Interviewer: The target is a DUF1330 domain-containing protein from Gordonia sp., possibly just one domain of it.

Target sequence: MELCCLIWATQGNAEGATEYEDEVLALLPDYGGEVVARAIGPGLDDMPHETQFLRLPDQQSLDAYLGDPRRLELNDQREELIERTIVYPVRVTGHR

Starting nanobody, numbered sequentially along the chain: EVQLVESGGGLVQAGGSLRLSCVASGIMIWAQNFAWYRQPPGNERDWVATIKRRSTEYADSVKGRFTVSRDNAKNTLYLQMNSLEPEDTATYYCWDIDINIWGQGTLVTVSS

The two are predicted to dock like this:
């Protein structure tokens, strides 16, 4: 399954949000997942700070990733650093 | 297209229980914020409950009787309604707060 993740940092926390995302994305390989692409921008004019394209084998792998104790230990930090997240299924095509 | 579709409404006697479902398509629900609203016949929509990633809130009129939850695997939100009263009669709506999309609603009728 392929996902697009749009992530908004809380005001003043763009760097911390990127560091949080570094940590949780590093766990994806344990669940057969990968970051296909990741774009980090300034978050201007209500645009997301990060746009990520993720790939995982199935919904069960995604649920296991979301429930990883290492992610759960970071929940309080996430509440401070991430204002909004939108996730939706996509089909990632290759670039030429 | 992003859609929210409520179901599980119907006729139930006072003191009974119902579980409403809100199935999302075109988005994954696990990181987003949602609310349940209800519209009694001839009245405005009233807030019932909010479910955020790590918190839930309830209107005073439903605290202890209603519980919100989500099932990420089914991409579905739930409203469990217990100890129903005739005053709970309404059309129930789910709302995705982050993208401002409403479902079509499901009718709950509680008879005395």
């Amino acid at each position: 399954m392929e996902l697009c993740c749009l992530i908004w940092a809380t005001q003043g926390n763009a760097e911390g949000a990127t560091e949080y995302e570094d940590e949780v994305l590093a766990l994806l390989p344990d669940y057969g997942g990968e970051v296909v692409a990741r774009a980090i921008g300034p978050g201007l004019d209500d645009m997301p700070h990060e746009t990520q394209f993720l790939r995982l084998p199935d919904q069960q792998s995604l649920d296991a990733y979301l429930g990883d104790p290492r992610r759960l230990e970071l929940n309080d930090q996430r509440e401070e650093l991430i204002e909004r997240t939108i996730v939706y299924p996509v089909r990632v095509t290759g670039h030429r | 297209e992003v859609q929210l579709v409520e179901s599980g409404g119907g006729l139930v006697q006072a003191g009974g229980s119902l579980r409403l479902s809100c199935v999302a398509s075109g988005i994954m629900i696990w990181a987003q914020n949602f609310a349940w609203y209800r519209q009694p016949p001839g009245n405005e929509r009233d807030w019932v409950a909010t479910i955020k990633r790590r918190s839930t809130e309830y209107a005073d009129s439903v605290k202890g009787r209603f519980t919100v939850s989500r099932d990420n695997a089914k991409n579905t939100l739930y409203l469990q309604m217990n100890s129903l009263e005739p005053e709970d009669t309404a059309t129930y709506y789910c709302w995705d707060i982050d993208i401002n999309i409403w479902g079509q609603g499901t009718l709950v009728t509680v008879s005395s």

Designer: Every structure here is a prediction, and each verdict on binding comes from scoring those modelled interfaces rather than from measurement.

Interviewer: What happens with R54→W, in the nanobody's CDR2?

Designer: Predicted affinity is lower. R54 forms a salt bridge with the target's D76 and a hydrogen bond to the backbone of N75. Tryptophan lies against N75, R78 and E79 but makes neither bond. The binder's neighbouring R53 also loses its links to N75 and E79, so the cost may be spread along the loop.

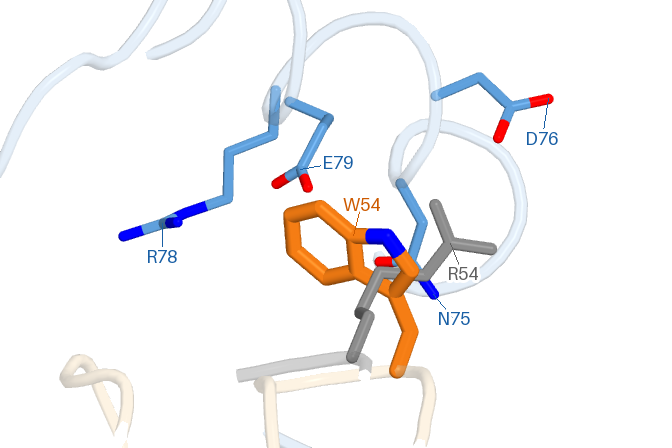
R54→W beside target N75, D76, R78 and E79, with the old side chain gray, the new one orange and target residues blue. These views use one predicted model apiece and draw its polar contacts as dashes; the description keeps to bonds found in a majority of the models.

Interviewer: And reversing the charge next door, with R53→E?

Designer: That is predicted to diminish binding. R53 sits near the target's positive R71 and R78, and glutamate turns that repulsion into salt bridges. However, it gives up the hydrogen bond to N75 and the bridge to E79, while the binder's R54 loses its bond to the N75 backbone. Those losses seem to outweigh the gain.

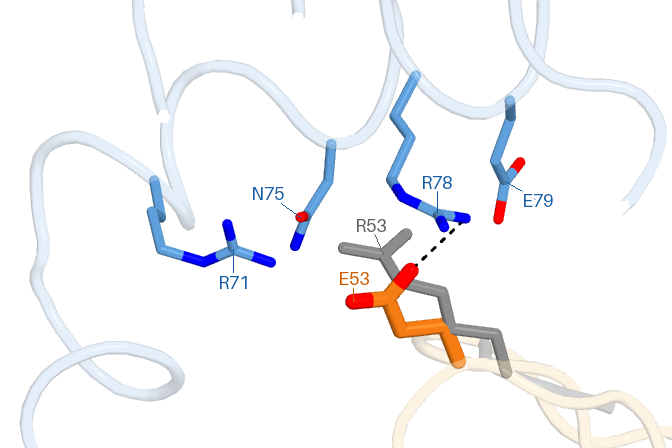
R53→E with target R71, N75, R78 and E79.

Interviewer: How about M28→L + R54→W + D98→T, one in each CDR?

Designer: The modelled interface deteriorates. L28 keeps the backbone hydrogen bond to the target's V87 and reaches L3, but leaves Y88 and P89. T98 lacks the backbone bond to target R84, and the binder's Q32 leaves I86. The first round's polar losses recur, so W54 could account for much of the drop.

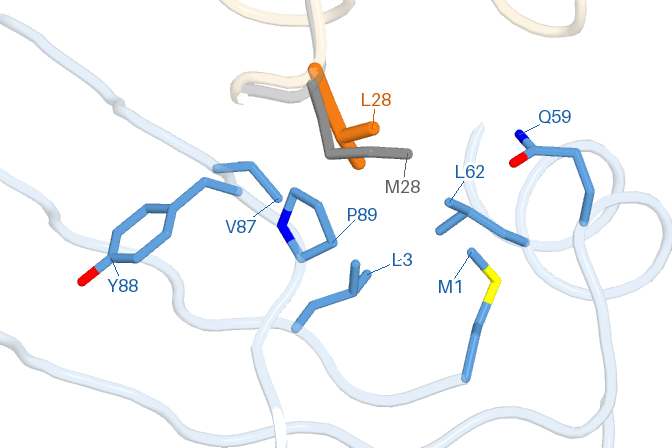
M28→L among target L3, V87, Y88 and P89.

Interviewer: What about I27→W + M28→L + W30→I, all in CDR1?

Designer: This variant is far less likely to bind, by the model, which cannot place it reliably. In the incumbent, still the starting design, I27 only grazes the target's V87 to P89 stretch, M28 lies along it, and W30 covers L66 and V87. Shrinking W30 or crowding position 27 could spoil that hydrophobic fit, but I can't separate the effects.

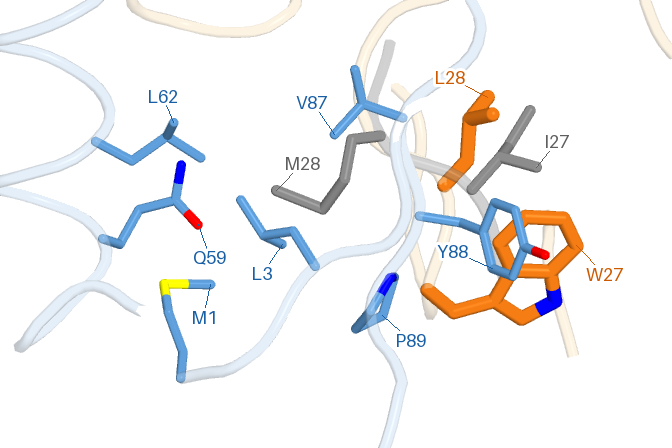
M28→L and I27→W near target L3, V87, Y88 and P89.

Interviewer: And D98→T by itself, in CDR3?

Designer: Predicted affinity is essentially unchanged. Threonine keeps both the backbone hydrogen bond and the contact with the target's R84, although the binder's Q32 slips off I86. The negative charge looks dispensable, and the incumbent stays.

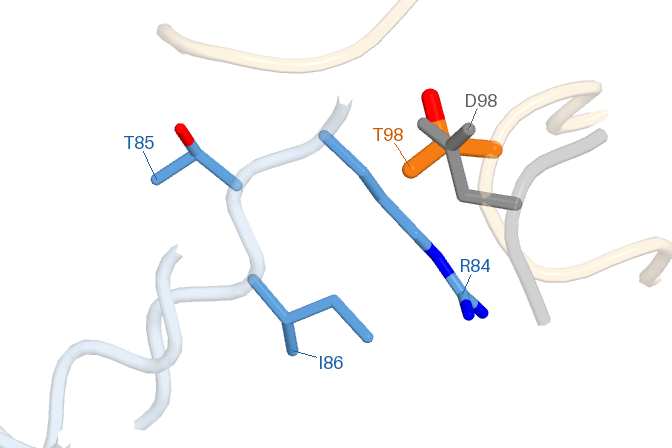
D98→T beside target R84, T85 and I86.

Interviewer: What does A31→G do in CDR1?

Designer: It is inferior by the score. Alanine rests against the target's T85, whereas glycine makes a backbone hydrogen bond to it. The binder's M28 trades P89 for L62, and R53 loses its bridge to E79. Removing a methyl group may let the loop shift, at a net cost here.

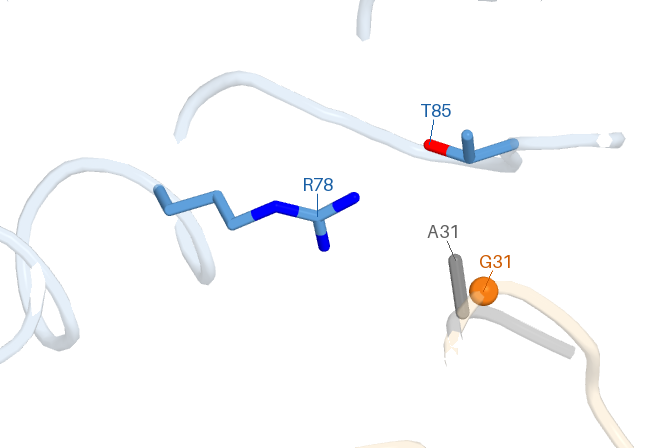
A31→G with target R78 and T85.

Interviewer: Suppose it comes with others, as A31→G + Q32→R + R53→T?

Designer: Predicted affinity is much lower, and no trustworthy complex emerges. The replaced residues touch the target's T85, I86 and the helix around N75 to E79. Threonine is probably too short to stand in for R53, and R32 adds positive charge near an arginine-rich surface, though both explanations are conjecture.

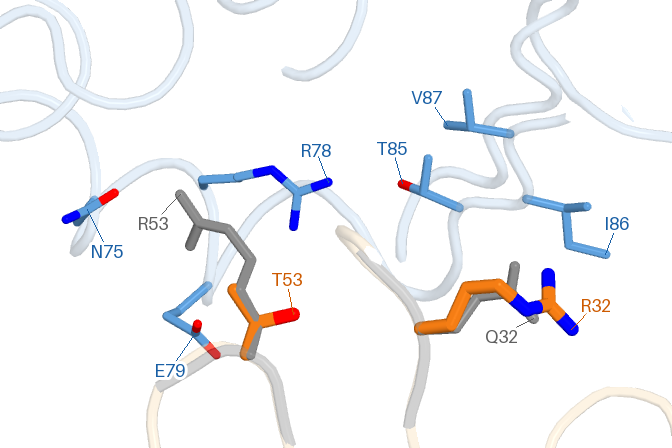
R53→T and Q32→R, laid onto the earlier design's pose, near target N75, R78, E79, T85 and I86.

Interviewer: And M28→L + A31→G + R53→E?

Designer: The modelled interface improves greatly, and this becomes the incumbent. L28 keeps the backbone bond and contact with the target's V87, G31 only brushes R78 and T85, and E53 forms a salt bridge with R78. Although the binder's Q32 loses its packing with I86, W30 gains contact with R71 and R78, and R54 gains a bridge to E79.

Interviewer: How does that square with the single substitutions?

Designer: G31 and E53 each score lower alone, and L28 has no solo round, so the credit belongs to the combination. Perhaps glycine makes room for W30 to settle against the arginines while glutamate offsets their charge.

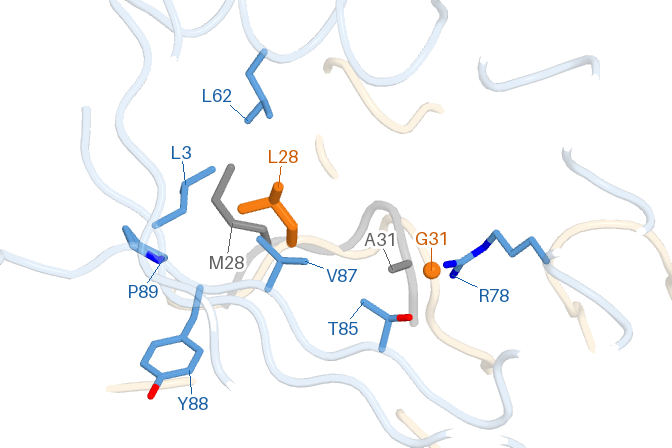
M28→L and A31→G with target R78, T85, V87, Y88 and P89.

Interviewer: From that incumbent, what about E53→D + R54→G + D98→K?

Designer: They are predicted to diminish binding sharply, leaving no dependable placement. Aspartate shortens the reach toward the target's R78, glycine removes the side chain that bridges D76 and E79, and lysine puts a positive charge beside R84. Any of these could contribute.

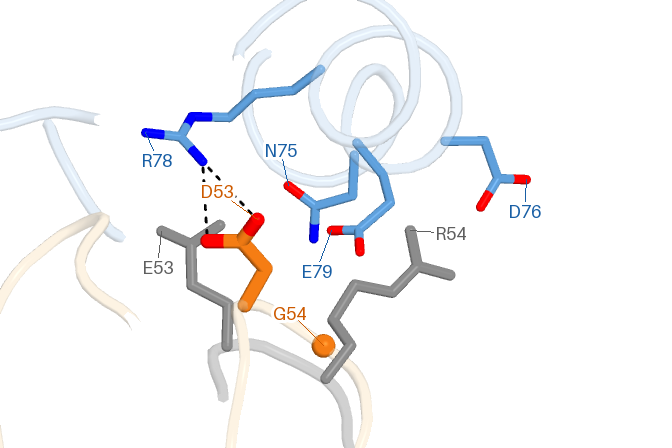
R54→G and E53→D with target N75, D76, R78 and E79.

Interviewer: Back in CDR1, G26→A + G31→A + Q32→Y?

Designer: By the model, binding is much less likely, and the binder's position is uncertain. The original residues only skim the target, G26 near Y88 and P89, G31 near R78 and T85, and Q32 near T85 and I86. Lost contacts therefore explain little. Added bulk or reduced loop flexibility may matter more.

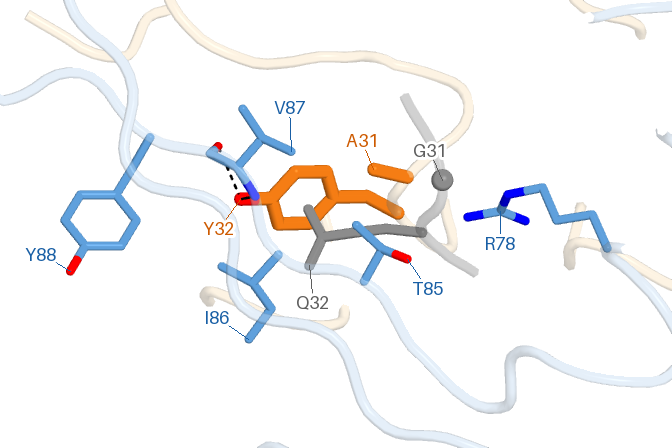
Q32→Y and G31→A near target R78, T85, I86, V87 and Y88.

Interviewer: What comes of R54→H?

Designer: The score is about level, so the incumbent stands. Histidine touches the target's E79 but drops the salt bridges and the bond to the N75 backbone, while the binder's E53 gains packing with R78. Arginine's polar bonds seem replaceable in this setting.

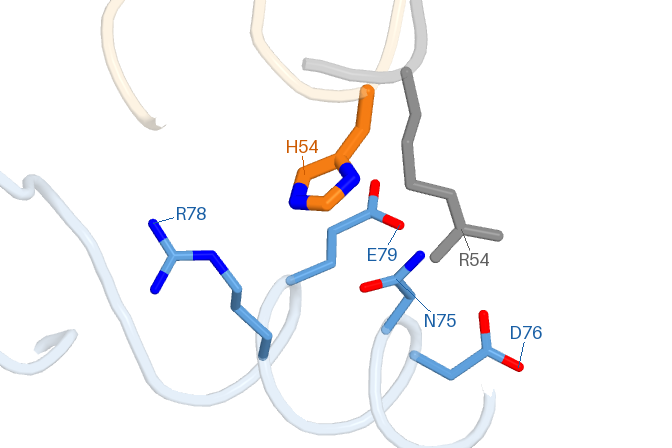
R54→H beside target N75, D76, R78 and E79.

Interviewer: And D98→Q?

Designer: Predicted affinity holds steady, and D98 stays. Glutamine preserves the backbone hydrogen bond and contact with the target's R84. As with threonine, this suggests the interaction needs no particular side chain.

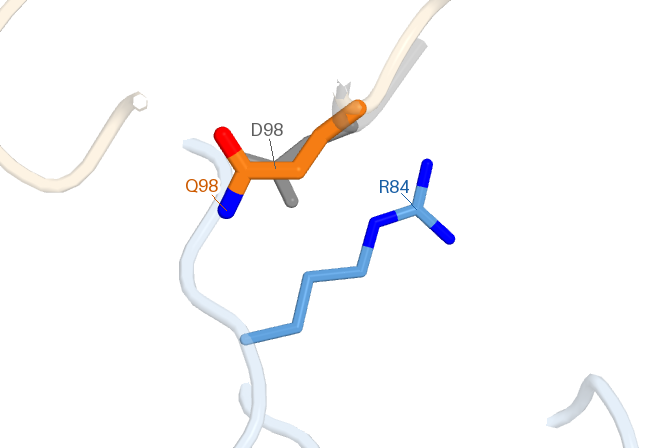
D98→Q beside target R84.

Interviewer: How does I27→V + L28→M + G31→E fare?

Designer: It is far inferior by the score. Valine loosens the contact I27 has with the target's I86, while M28 keeps the V87 bond and adds L3. E31 makes salt bridges with R71 and R78, and the binder's Q32 bonds to the T85 backbone. Yet W30 loses R78, and E53 loses its bridge to it. The new glutamate may be displacing more useful partners from that arginine.

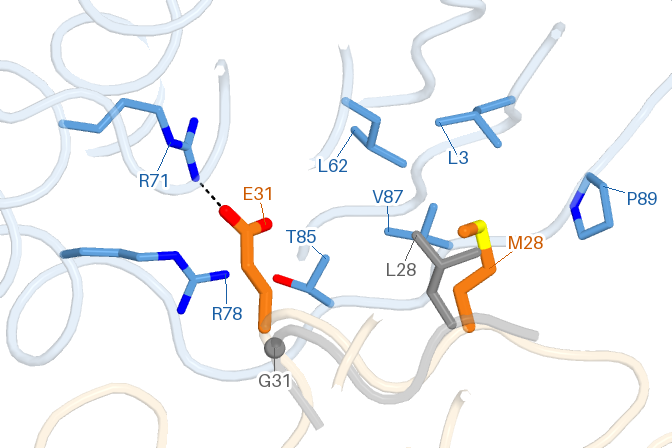
L28→M and G31→E with target L3, R71, R78, T85 and V87.

Interviewer: What about the conservative set L28→I + E53→D + I99→V?

Designer: Predicted affinity falls. Each residue keeps its target partner: I28 has V87, D53 has R78, and V99 in CDR3 has I86. But the binder's W30 loses V87, and R54 loses its bond to the N75 backbone. Small shape changes apparently disturb neighbours, though I can't say which is responsible.

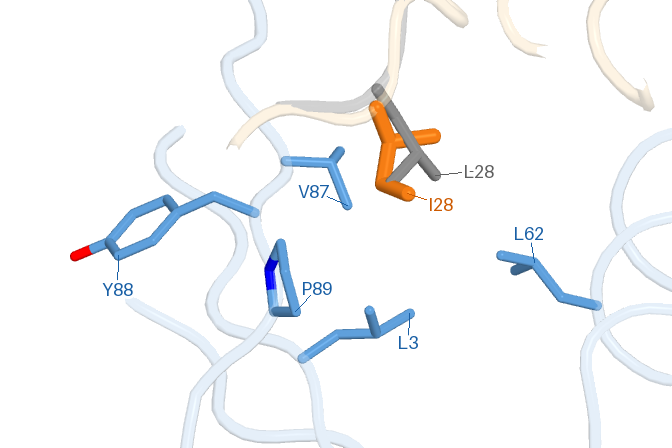
L28→I with target L3, L62, V87, Y88 and P89.

Interviewer: And R54→W again, on the present incumbent?

Designer: Here it is predicted to boost binding, and it is carried forward. Tryptophan gives up the bridges to the target's D76 and E79 and the N75 backbone bond, and lies across N75, R78 and E79. Its contacts match the first round's, but there the binder's R53 loses bonds too. With E53 in place, no neighbouring contact is lost, which may let the broad ring pay off.

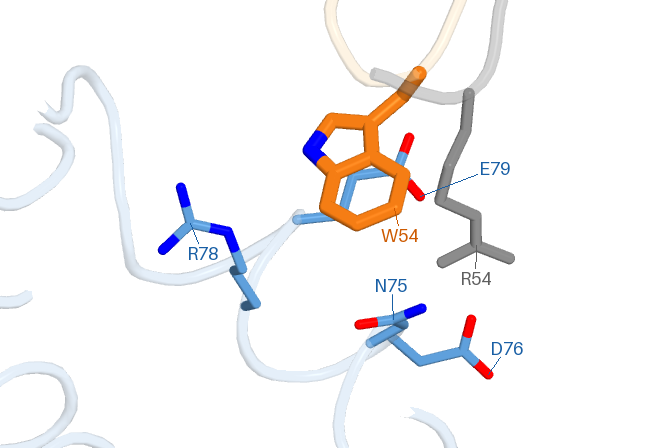
R54→W with target N75, D76, R78 and E79.

Interviewer: What does E53→D do alone?

Designer: The modelled interface deteriorates badly. Glutamate both lies against the target's R78 and forms a salt bridge with it, whereas aspartate keeps only the bridge. The charge is the same, so the extra methylene probably matters, though the lost contact seems modest for so large a drop.

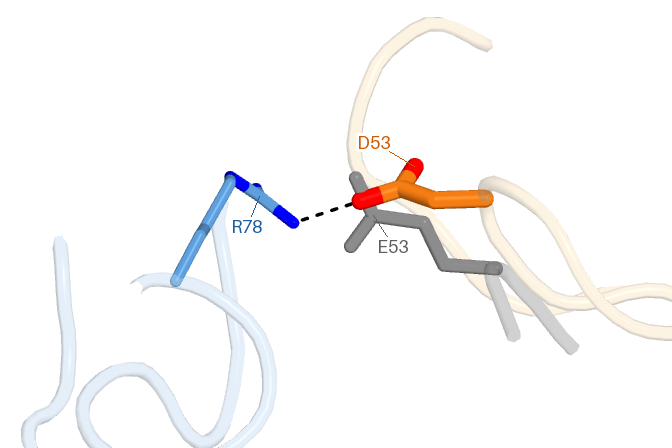
E53→D beside target R78.

Interviewer: Which design is best overall?

Designer: The one carrying M28→L + A31→G + R53→E + R54→W. Its predicted affinity is far higher than the start's, and its interface is modelled with confidence.

Final sequence: EVQLVESGGGLVQAGGSLRLSCVASGILIWGQNFAWYRQPPGNERDWVATIKEWSTEYADSVKGRFTVSRDNAKNTLYLQMNSLEPEDTATYYCWDIDINIWGQGTLVTVSS

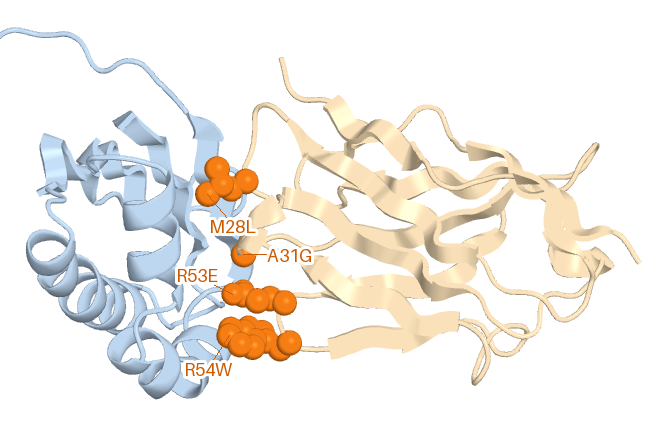
The whole final complex, with the target pale blue, the binder pale orange and side chains that differ from the start as orange spheres.

Interviewer: So what does this target want from a binder?

Designer: The predictions favor covering both its R84 to V87 strand and the helical surface around R78. Along the strand, binder I27 and I99 give hydrophobic contact with I86, and L28 pairs its backbone with V87. Position 98 bonds to R84 through the backbone and tolerates aspartate, threonine or glutamine.

The binder's W30 spans the two surfaces, touching L66, R71, R78, T85 and V87. Toward the helix, the model prefers glutamate at 53 to engage R78, together with L28 and a small G31. In that setting, tryptophan at 54 scores above arginine.

The clearest thing to avoid is shortening E53 to aspartate. Replacing W30 and adding bulk at 31 or 32 also look risky, although that evidence comes from combined substitutions. New salt bridges alone do not ensure higher predicted affinity, and a substitution that scores poorly beside one set of neighbours can score well beside another.